# Design review: a nanobody against an MbtH domain protein

The target is an MbtH domain protein from unclassified Hyphomicrobiales.

Target sequence: MSDLVQFLCKGDHPVEASSRHKTREALKERIADGHVQIKFTDTRGGTEIGVPVDRNRSDLRGIENDNGSAEIKLVGDLTLDYVPVTCFARIDLATLQGEGHLEVR

Starting nanobody, numbered sequentially along the chain: QVQLVESGGGSVQPGGSLRLSCVVSGYTSSVYYIGWFRQVPGKGLEWVSGIHTRDGKTYYADSVKGRFTISQDNAKNTVYLQMNSLKPEDTAMYYCAADLSEGSYRYAMSYWGKGTQVTVSS

Modelled complex:
Amino acid sequence: MSDLVQFLCKGDHPVEASSRHKTREALKERIADGHVQIKFTDTRGGTEIGVPVDRNRSDLRGIENDNGSAEIKLVGDLTLDYVPVTCFARIDLATLQGEGHLEVR
Amino acid sequence: QVQLVESGGGSVQPGGSLRLSCVVSGYTSSVYYIGWFRQVPGKGLEWVSGIHTRDGKTYYADSVKGRFTISQDNAKNTVYLQMNSLKPEDTAMYYCAADLSEGSYRYAMSYWGKGTQVTVSS
């Protein structure tokens, strides 16, 4: 199994929600489109993945209604280095940064 | 959401040809790369070919160079894989997959089709 995938499965890793404009509004647009770019920043050169947002497993209330929640929780499935994985990420809406990890499916 | 549908698989004799299609629907402006992958039952996925959708740049695994050609038709939101000089070892389930990360190639695929079977036998 990929060394990168093994690394990202162990513990929590710093992430940022990547977008062209790096704004809360751009993130909201990407979520409405159904996927969010997540960058793991503690790998060489960073690891950027497109995470399809699973709305049943994600908590998007912090960005979809203005109710005082300071974060969102994104969950989505993808394939990294030929390994089927689930990405879990908590994103602070003030900074668009947070923590995340992978789990092998 | 992006959806990918493969078609064009089938059975052919060695030396024959097939053309696979991957129709892309949904929010296609987020798709930067379409790749073809194949899998023999009980074995891992193998990357075959890919295309950057913006600039048309193409990529091939060494095992298929000179025999396979990837192309796109933007008017139809379709990526094709023309497979010539087919060999028994090309027998596999072929999948197309989409990368939504600019600058990331074949390594981080966000959406997958259900696959189309290619069988090459005498």

All structures and outcomes here come from computation, not from experiment.

## CDR3 and the target's strands

Trial 1 puts threonine in place of the binder's Leu100, aspartate in place of Glu102, glycine in place of Ala108 and alanine in place of Ser110. Leu100 contacts target His35 and Gln37, and Ser110 target Gly50 and Pro52; the others touch little. Placed in the starting design, which is the first baseline, these substitutions shift predicted binding very unfavorably. No reliable pose emerges to show why.

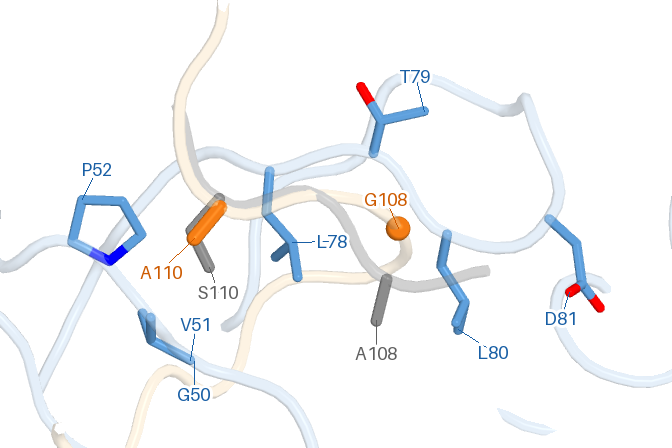
Gly108 and Ala110 are overlaid on the baseline pose near target Pro52 and Thr79, with old side chains gray, new ones orange and target residues blue. Here and below, any dashes link polar atoms that lie close in one sampled model; the description keeps to bonds found in a majority of the models.

Trial 2 puts glycine in place of Leu100, Ser101 and Tyr107, and leucine in place of Ser110. Besides the contacts of Leu100 and Ser110, this involves Tyr107's backbone pairing with target Asp81; Ser101 only grazes the target. Once these substitutions are made, the modelled interaction is severely undermined. The pose is uncertain, perhaps because the glycines loosen CDR3.

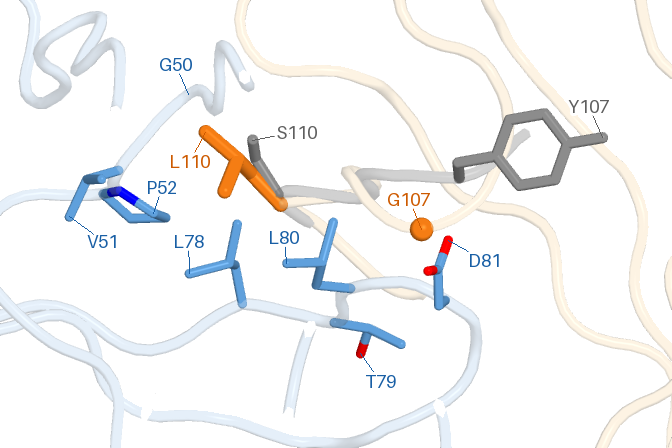
Leu110 and Gly107 are overlaid on the baseline pose near target Pro52 and Asp81.

Trial 3 assesses aspartate in place of Tyr32, histidine in place of Ser104, tryptophan in place of Tyr107 and serine in place of Ala108. Only Tyr107 has a firm partner, target Asp81. The binder is predicted to underperform the baseline by far. It finds no dependable pose, and no single substitution can be blamed.

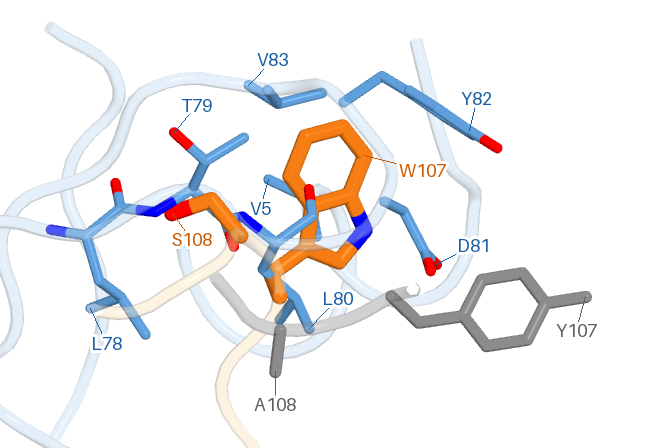
Trp107 and Ser108 are overlaid on the baseline pose near target Leu80, Asp81 and Tyr82.

## CDR1 and the contacts around target Asp81

Trial 4 puts isoleucine in place of Val31, a CDR1 residue with no lasting target contact. This shifts predicted binding favorably, and the variant becomes the baseline. Ile31 also stays off the target, while binder Leu100 gains packing against target Gly50, so the benefit is probably indirect.

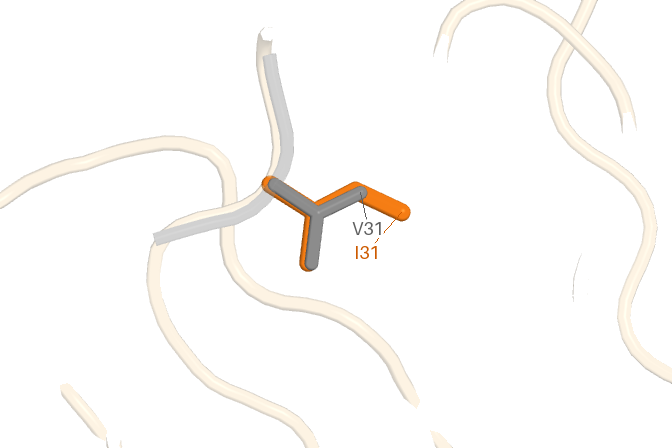
Isoleucine replaces Val31, with no target residue near enough to draw.

Trial 5 puts phenylalanine in place of Tyr32 and Leu100, and tyrosine in place of Arg106 and Met109. Leu100 rests on target His35 and Gly50, Met109 pairs backbones with target Thr79, and Tyr32 and Arg106 graze target Arg20 and Tyr82, respectively. With these changes, the computed interaction is badly undermined. No convincing pose forms; the larger rings at 100 and 109 may be hard to accommodate.

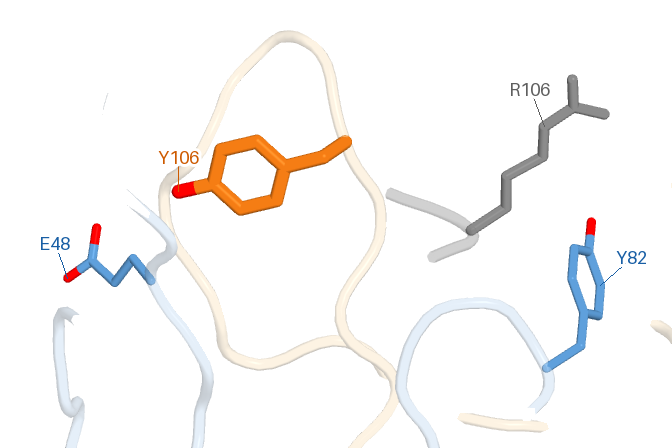
Tyr106 is overlaid on the baseline pose near target Glu48 and Tyr82.

Trial 6 assesses methionine in place of Ile34 in CDR1 and serine in place of Asp55 in CDR2, both without steady target contacts. The binder is expected to underperform the baseline, so neither is kept. Binder Ser104 gains a hydrogen bond to the backbone of target Glu48, and Leu100 leaves target Gly50. The new residues make no steady contacts, leaving the cause unclear.

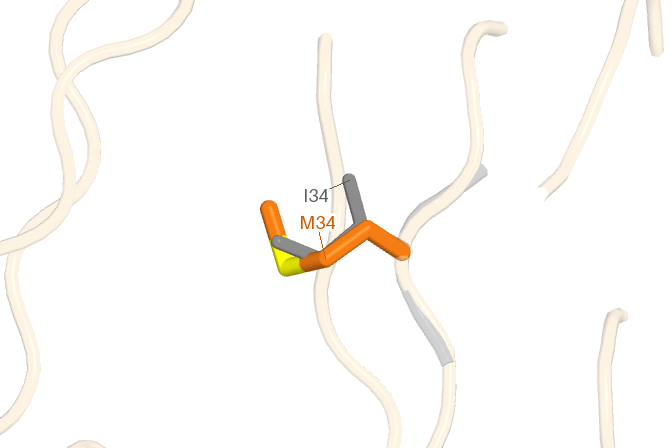
Methionine replaces Ile34, with no target residue close enough to show.

Trial 7 combines methionine in place of Ile34 with arginine in place of Tyr107, which pairs backbones with target Asp81 and leans on target Tyr82. The pair shifts predicted binding very favorably, and both enter the baseline. Arg107 keeps the backbone bond and adds packing and a salt bridge with target Asp81. Binder Ala108 settles against target Ile49, while Leu100 leaves target Gly50. Pairing opposite charges is the likeliest explanation, although arginine is not tested without Met34.

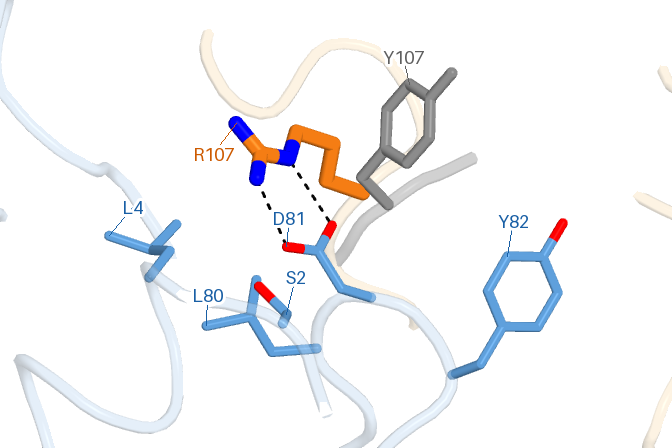
Arginine replaces Tyr107 near target Leu4, Asp81 and Tyr82.

## The patch around target Arg30 and His35

Trial 8 puts tyrosine in place of Ser30 and Leu100, arginine in place of Gly103 and threonine in place of Tyr111. Ser30, Leu100 and Tyr111 all contact target His35, while Gly103 skims target Glu48. Once these are made, the predicted interaction is greatly weakened. Tyr30 engages target Arg30 and His35, Tyr100 keeps leucine's contacts, and Arg103 meets target Glu48. Thr111 loses hold of the target, which may outweigh those gains.

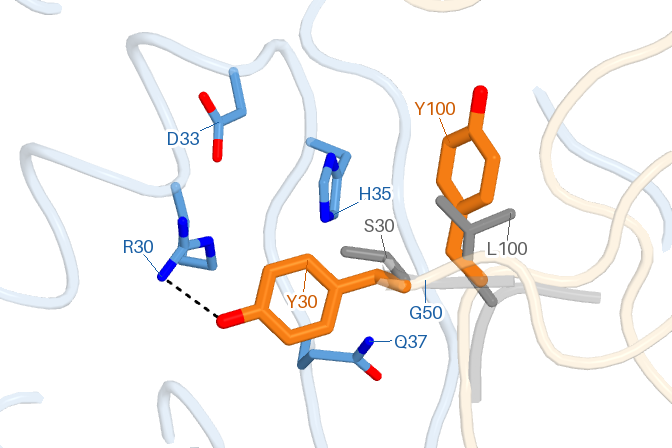
Tyrosines replace Leu100 and Ser30 near target Arg30, His35 and Gln37.

Trial 9 assesses lysine in place of Tyr32, which has no steady contact, and methionine in place of Tyr111, which hydrogen-bonds to target Gly34 and His35 and lies against Pro52. The binder is predicted to fall far short of the baseline. Its pose is unresolved; losing the ring and hydroxyl of Tyr111 plausibly contributes.

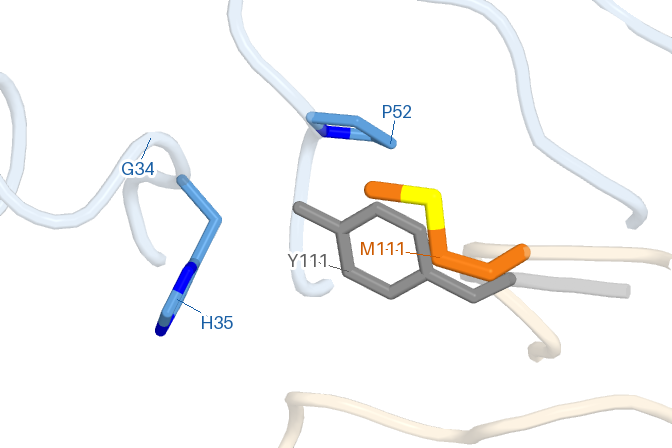
Methionine replaces Tyr111 near target Gly34, His35 and Pro52.

Trial 10 puts aspartate in place of Ser30, arginine in place of His52 in CDR2, serine in place of Asp99 and tyrosine in place of Arg106. Only Ser30 holds the target, at His35. Together they shift computed binding favorably, and all four join the baseline. Asp30 forms a salt bridge with target Arg30 and hydrogen-bonds to target His35 and Gln37. Binder Tyr27 also reaches target Arg30 and Leu100 regains target Gly50, though framework Trp47 leaves target Tyr82. The charge pair may explain the gain, but the other three substitutions could act indirectly.

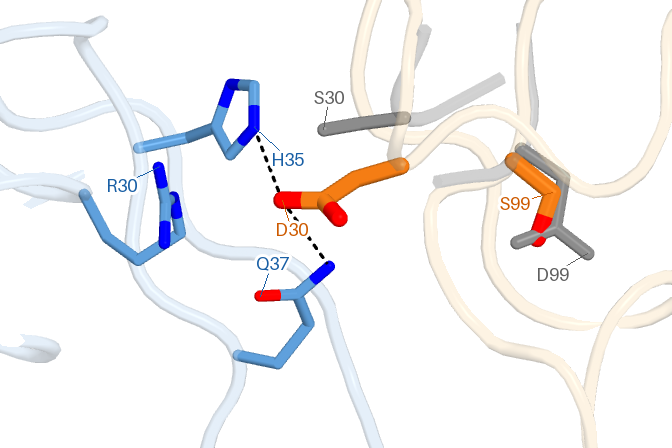
Aspartate replaces Ser30 and serine replaces Asp99, shown with target Arg30, His35 and Gln37.

## Both loops along target Gln37 and Gly50

Trial 11 puts tyrosine in place of Ser101 and isoleucine in place of Ser110. These serines hydrogen-bond to target Glu48 and the target Gly50 backbone, respectively. With both replaced, the modelled interaction is severely undermined. No trustworthy pose remains, suggesting that at least one site needs a small polar side chain.

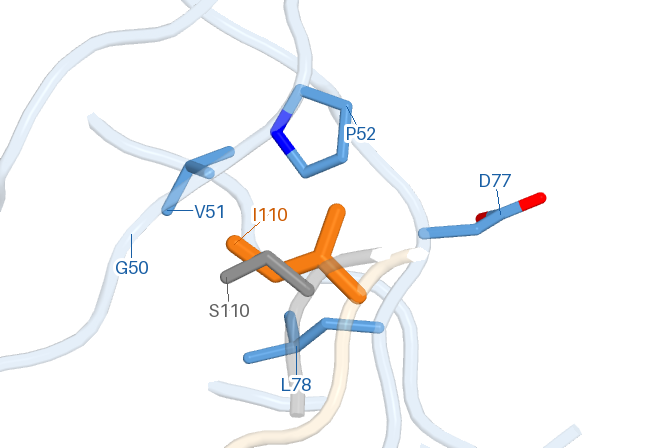
Isoleucine replaces Ser110 near target Gly50, Pro52 and Leu78.

Trial 12 assesses histidine in place of Leu100, which lies against target His35 and Gly50 and bonds through its backbone to target Gln37. The binder is predicted to underperform the baseline by a wide margin. His100 keeps those contacts and adds a hydrogen bond to target His35, but binder Tyr27 loses target Arg30, and Ser101 trades the backbone of target Glu48 for that of Gly50. A polar ring apparently suits this spot less well than leucine, despite the added bond.

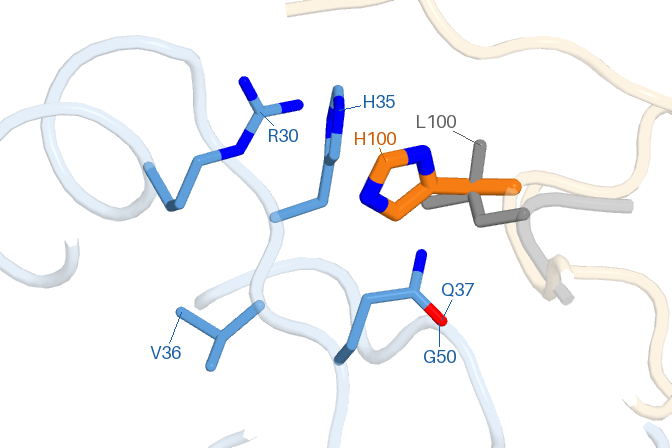
Histidine replaces Leu100 near target His35, Gln37 and Gly50.

Trial 13 puts glutamate in place of Asp30, the partner of target Arg30, His35 and Gln37, and phenylalanine in place of Tyr111, the partner of target Gly34, His35 and Pro52. They shift predicted binding very unfavorably. The salt bridge and Pro52 packing survive, but the hydrogen bonds to target Gly34 and His35 vanish, and binder Gln1 and Tyr27 lose contacts. Charge and ring shape alone seem insufficient, though the two effects cannot be separated.

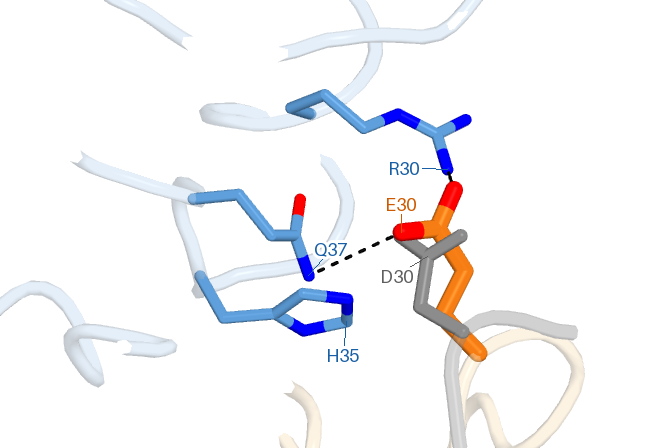
Glutamate replaces Asp30 near target Arg30, His35 and Gln37.

Trial 14 puts glycine in place of Leu100, aspartate in place of Ser101, leucine in place of Arg107 and asparagine in place of Ser110. Their target partners include His35, Glu48, Asp81 and Gly50, respectively. Once these are made, the computed interaction is greatly weakened. No pose is credible; removing Arg107's charge and putting an acid near target Glu48 could both contribute.

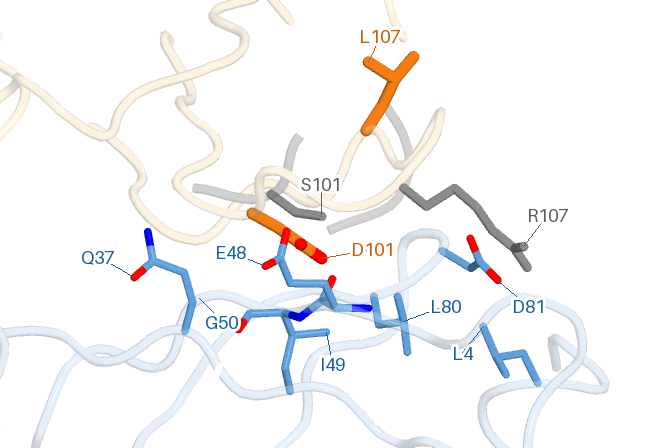
Leu107 and Asp101 are overlaid on the baseline pose near target Asp81 and Glu48.

Trial 15 assesses arginine in place of Asp30, the salt-bridge partner of target Arg30. The binder is expected to trail the baseline badly. Its new arginine sits close to the target's Arg30, the hydrogen bonds to target His35 and Gln37 disappear, and binder Gln1 and Tyr27 lose contacts. Repulsion is the likely cause, and this lone substitution supports a role for Asp30.

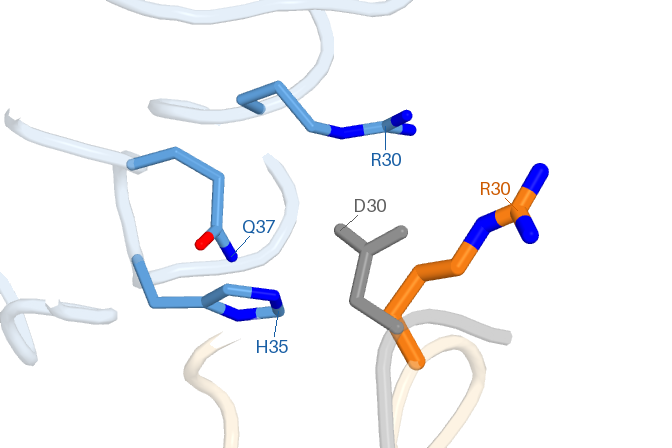
Arginine replaces binder Asp30 near target Arg30, His35 and Gln37.

## Tyr27 and the length of CDR3

Trial 16 puts phenylalanine in place of Tyr27, arginine in place of Gly103, leucine in place of Met109 and isoleucine in place of Tyr111. The tyrosines hydrogen-bond to the target's Arg30 and His35 patch, Gly103 skims target Glu48, and Met109 pairs with target Thr79. The set shifts modelled binding very unfavorably. Leu109 keeps the backbone bond, but Phe27 only brushes target Asp33, Ile111 disengages, and Arg103 bonds to target Gly45 while nearing the positive Lys39. Lost tyrosine contacts and repulsion may share the cost.

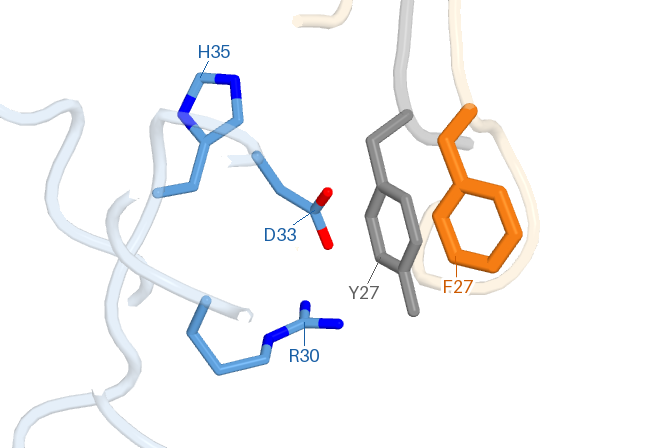
Phenylalanine replaces Tyr27 near target Arg30, Asp33 and His35.

Trial 17 puts serine in place of Asp30, glutamine in place of Leu100, asparagine in place of Ser104 and valine in place of Arg107. Asp30 and Arg107 form the salt bridges, Leu100 covers target His35, and Ser104 grazes target Thr47 and Glu48. With these changes, the predicted interaction is severely undermined. The binder has no settled pose, possibly because those charge pairs are removed.

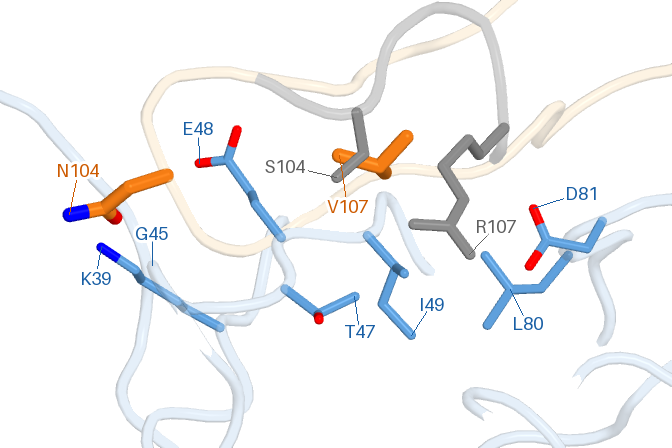
Val107 and Asn104 are overlaid on the baseline pose near target Asp81, Thr47 and Glu48.

Trial 18 assesses isoleucine in place of Leu100, glycine in place of Ser101, tyrosine in place of Arg107 and threonine in place of Ser110. These bond to target Gln37, Glu48, Asp81 and Gly50, respectively. The binder is computed to underperform the baseline by far. Thr110 keeps serine's contacts, but Ile100 loses the Gln37 bond, Gly101 the Glu48 bonds and Tyr107 the salt bridge. These polar losses probably add up.

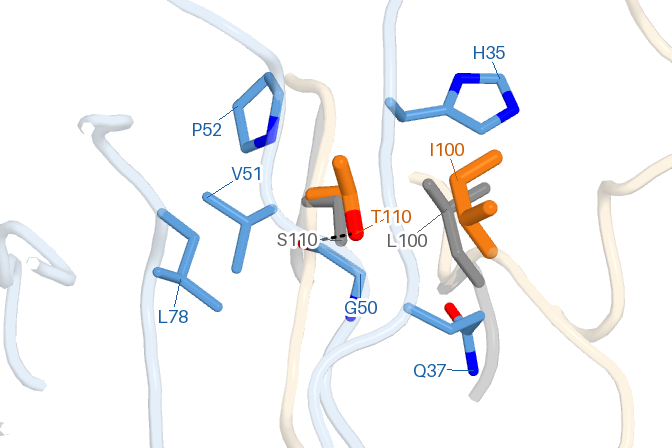
Threonine replaces Ser110 and isoleucine replaces Leu100 near target His35, Gly50 and Pro52.

Trial 19 puts threonine in place of Ser110 and lysine in place of Tyr111, both of which rest on target Pro52 and hydrogen-bond nearby. The pair shifts predicted binding very unfavorably. Thr110 retains packing but loses its bond to target Gly50, Lys111 finds no steady partner, and binder Gln1 and Tyr27 lose contacts. New contacts from binder Ser101 and Glu102 apparently cannot compensate.

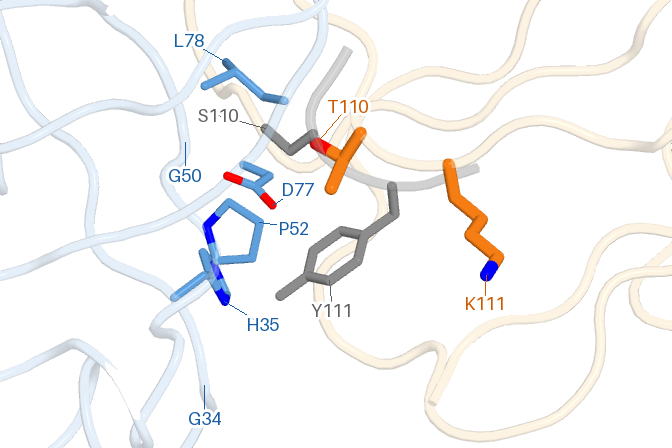
Threonine replaces Ser110 and lysine replaces Tyr111 near target His35, Gly50 and Pro52.

## The whole interface

The best design comes from trial 10 and is predicted to bind far better than the start. It carries Asp30, Ile31, Met34, Arg52, Ser99, Tyr106 and Arg107.

Final sequence: QVQLVESGGGSVQPGGSLRLSCVVSGYTSDIYYMGWFRQVPGKGLEWVSGIRTRDGKTYYADSVKGRFTISQDNAKNTVYLQMNSLKPEDTAMYYCAASLSEGSYYRAMSYWGKGTQVTVSS

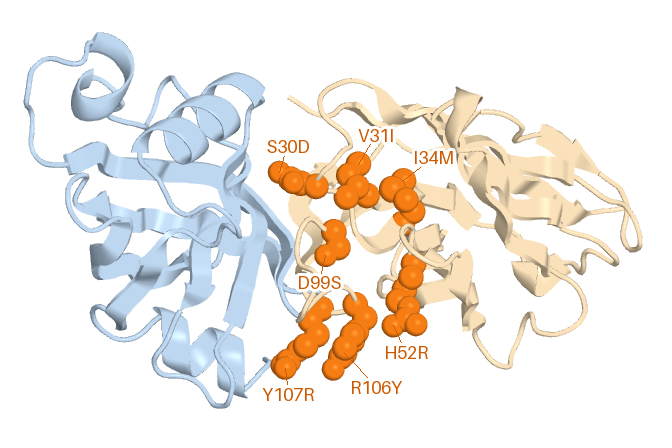
The final complex shows the target in pale blue and the binder in pale orange, with side chains changed from the start as orange spheres.

The predictions favor complementary charges: aspartate at binder position 30 facing target Arg30, and arginine at 107 facing target Asp81. They favor leucine at 100 against target His35 and Gly50, small hydrogen-bonding serines at 101 and 110, and tyrosines at 27 and 111, which both pack and hydrogen-bond. The evidence for Arg107, the serines and the tyrosines comes from combined substitutions, so it is less certain. Ile31 helps without a steady contact of its own.

The modelled interface also rests on backbone pairing of binder positions 107 and 109 with target Asp81 and Thr79, and on framework packing, with Phe37 and Leu45 on target Tyr82 and Trp112 on target Thr79. The predictions disfavor arginine at binder position 30, histidine at 100, and combinations that remove Tyr111 or replace several contacting CDR3 residues at once.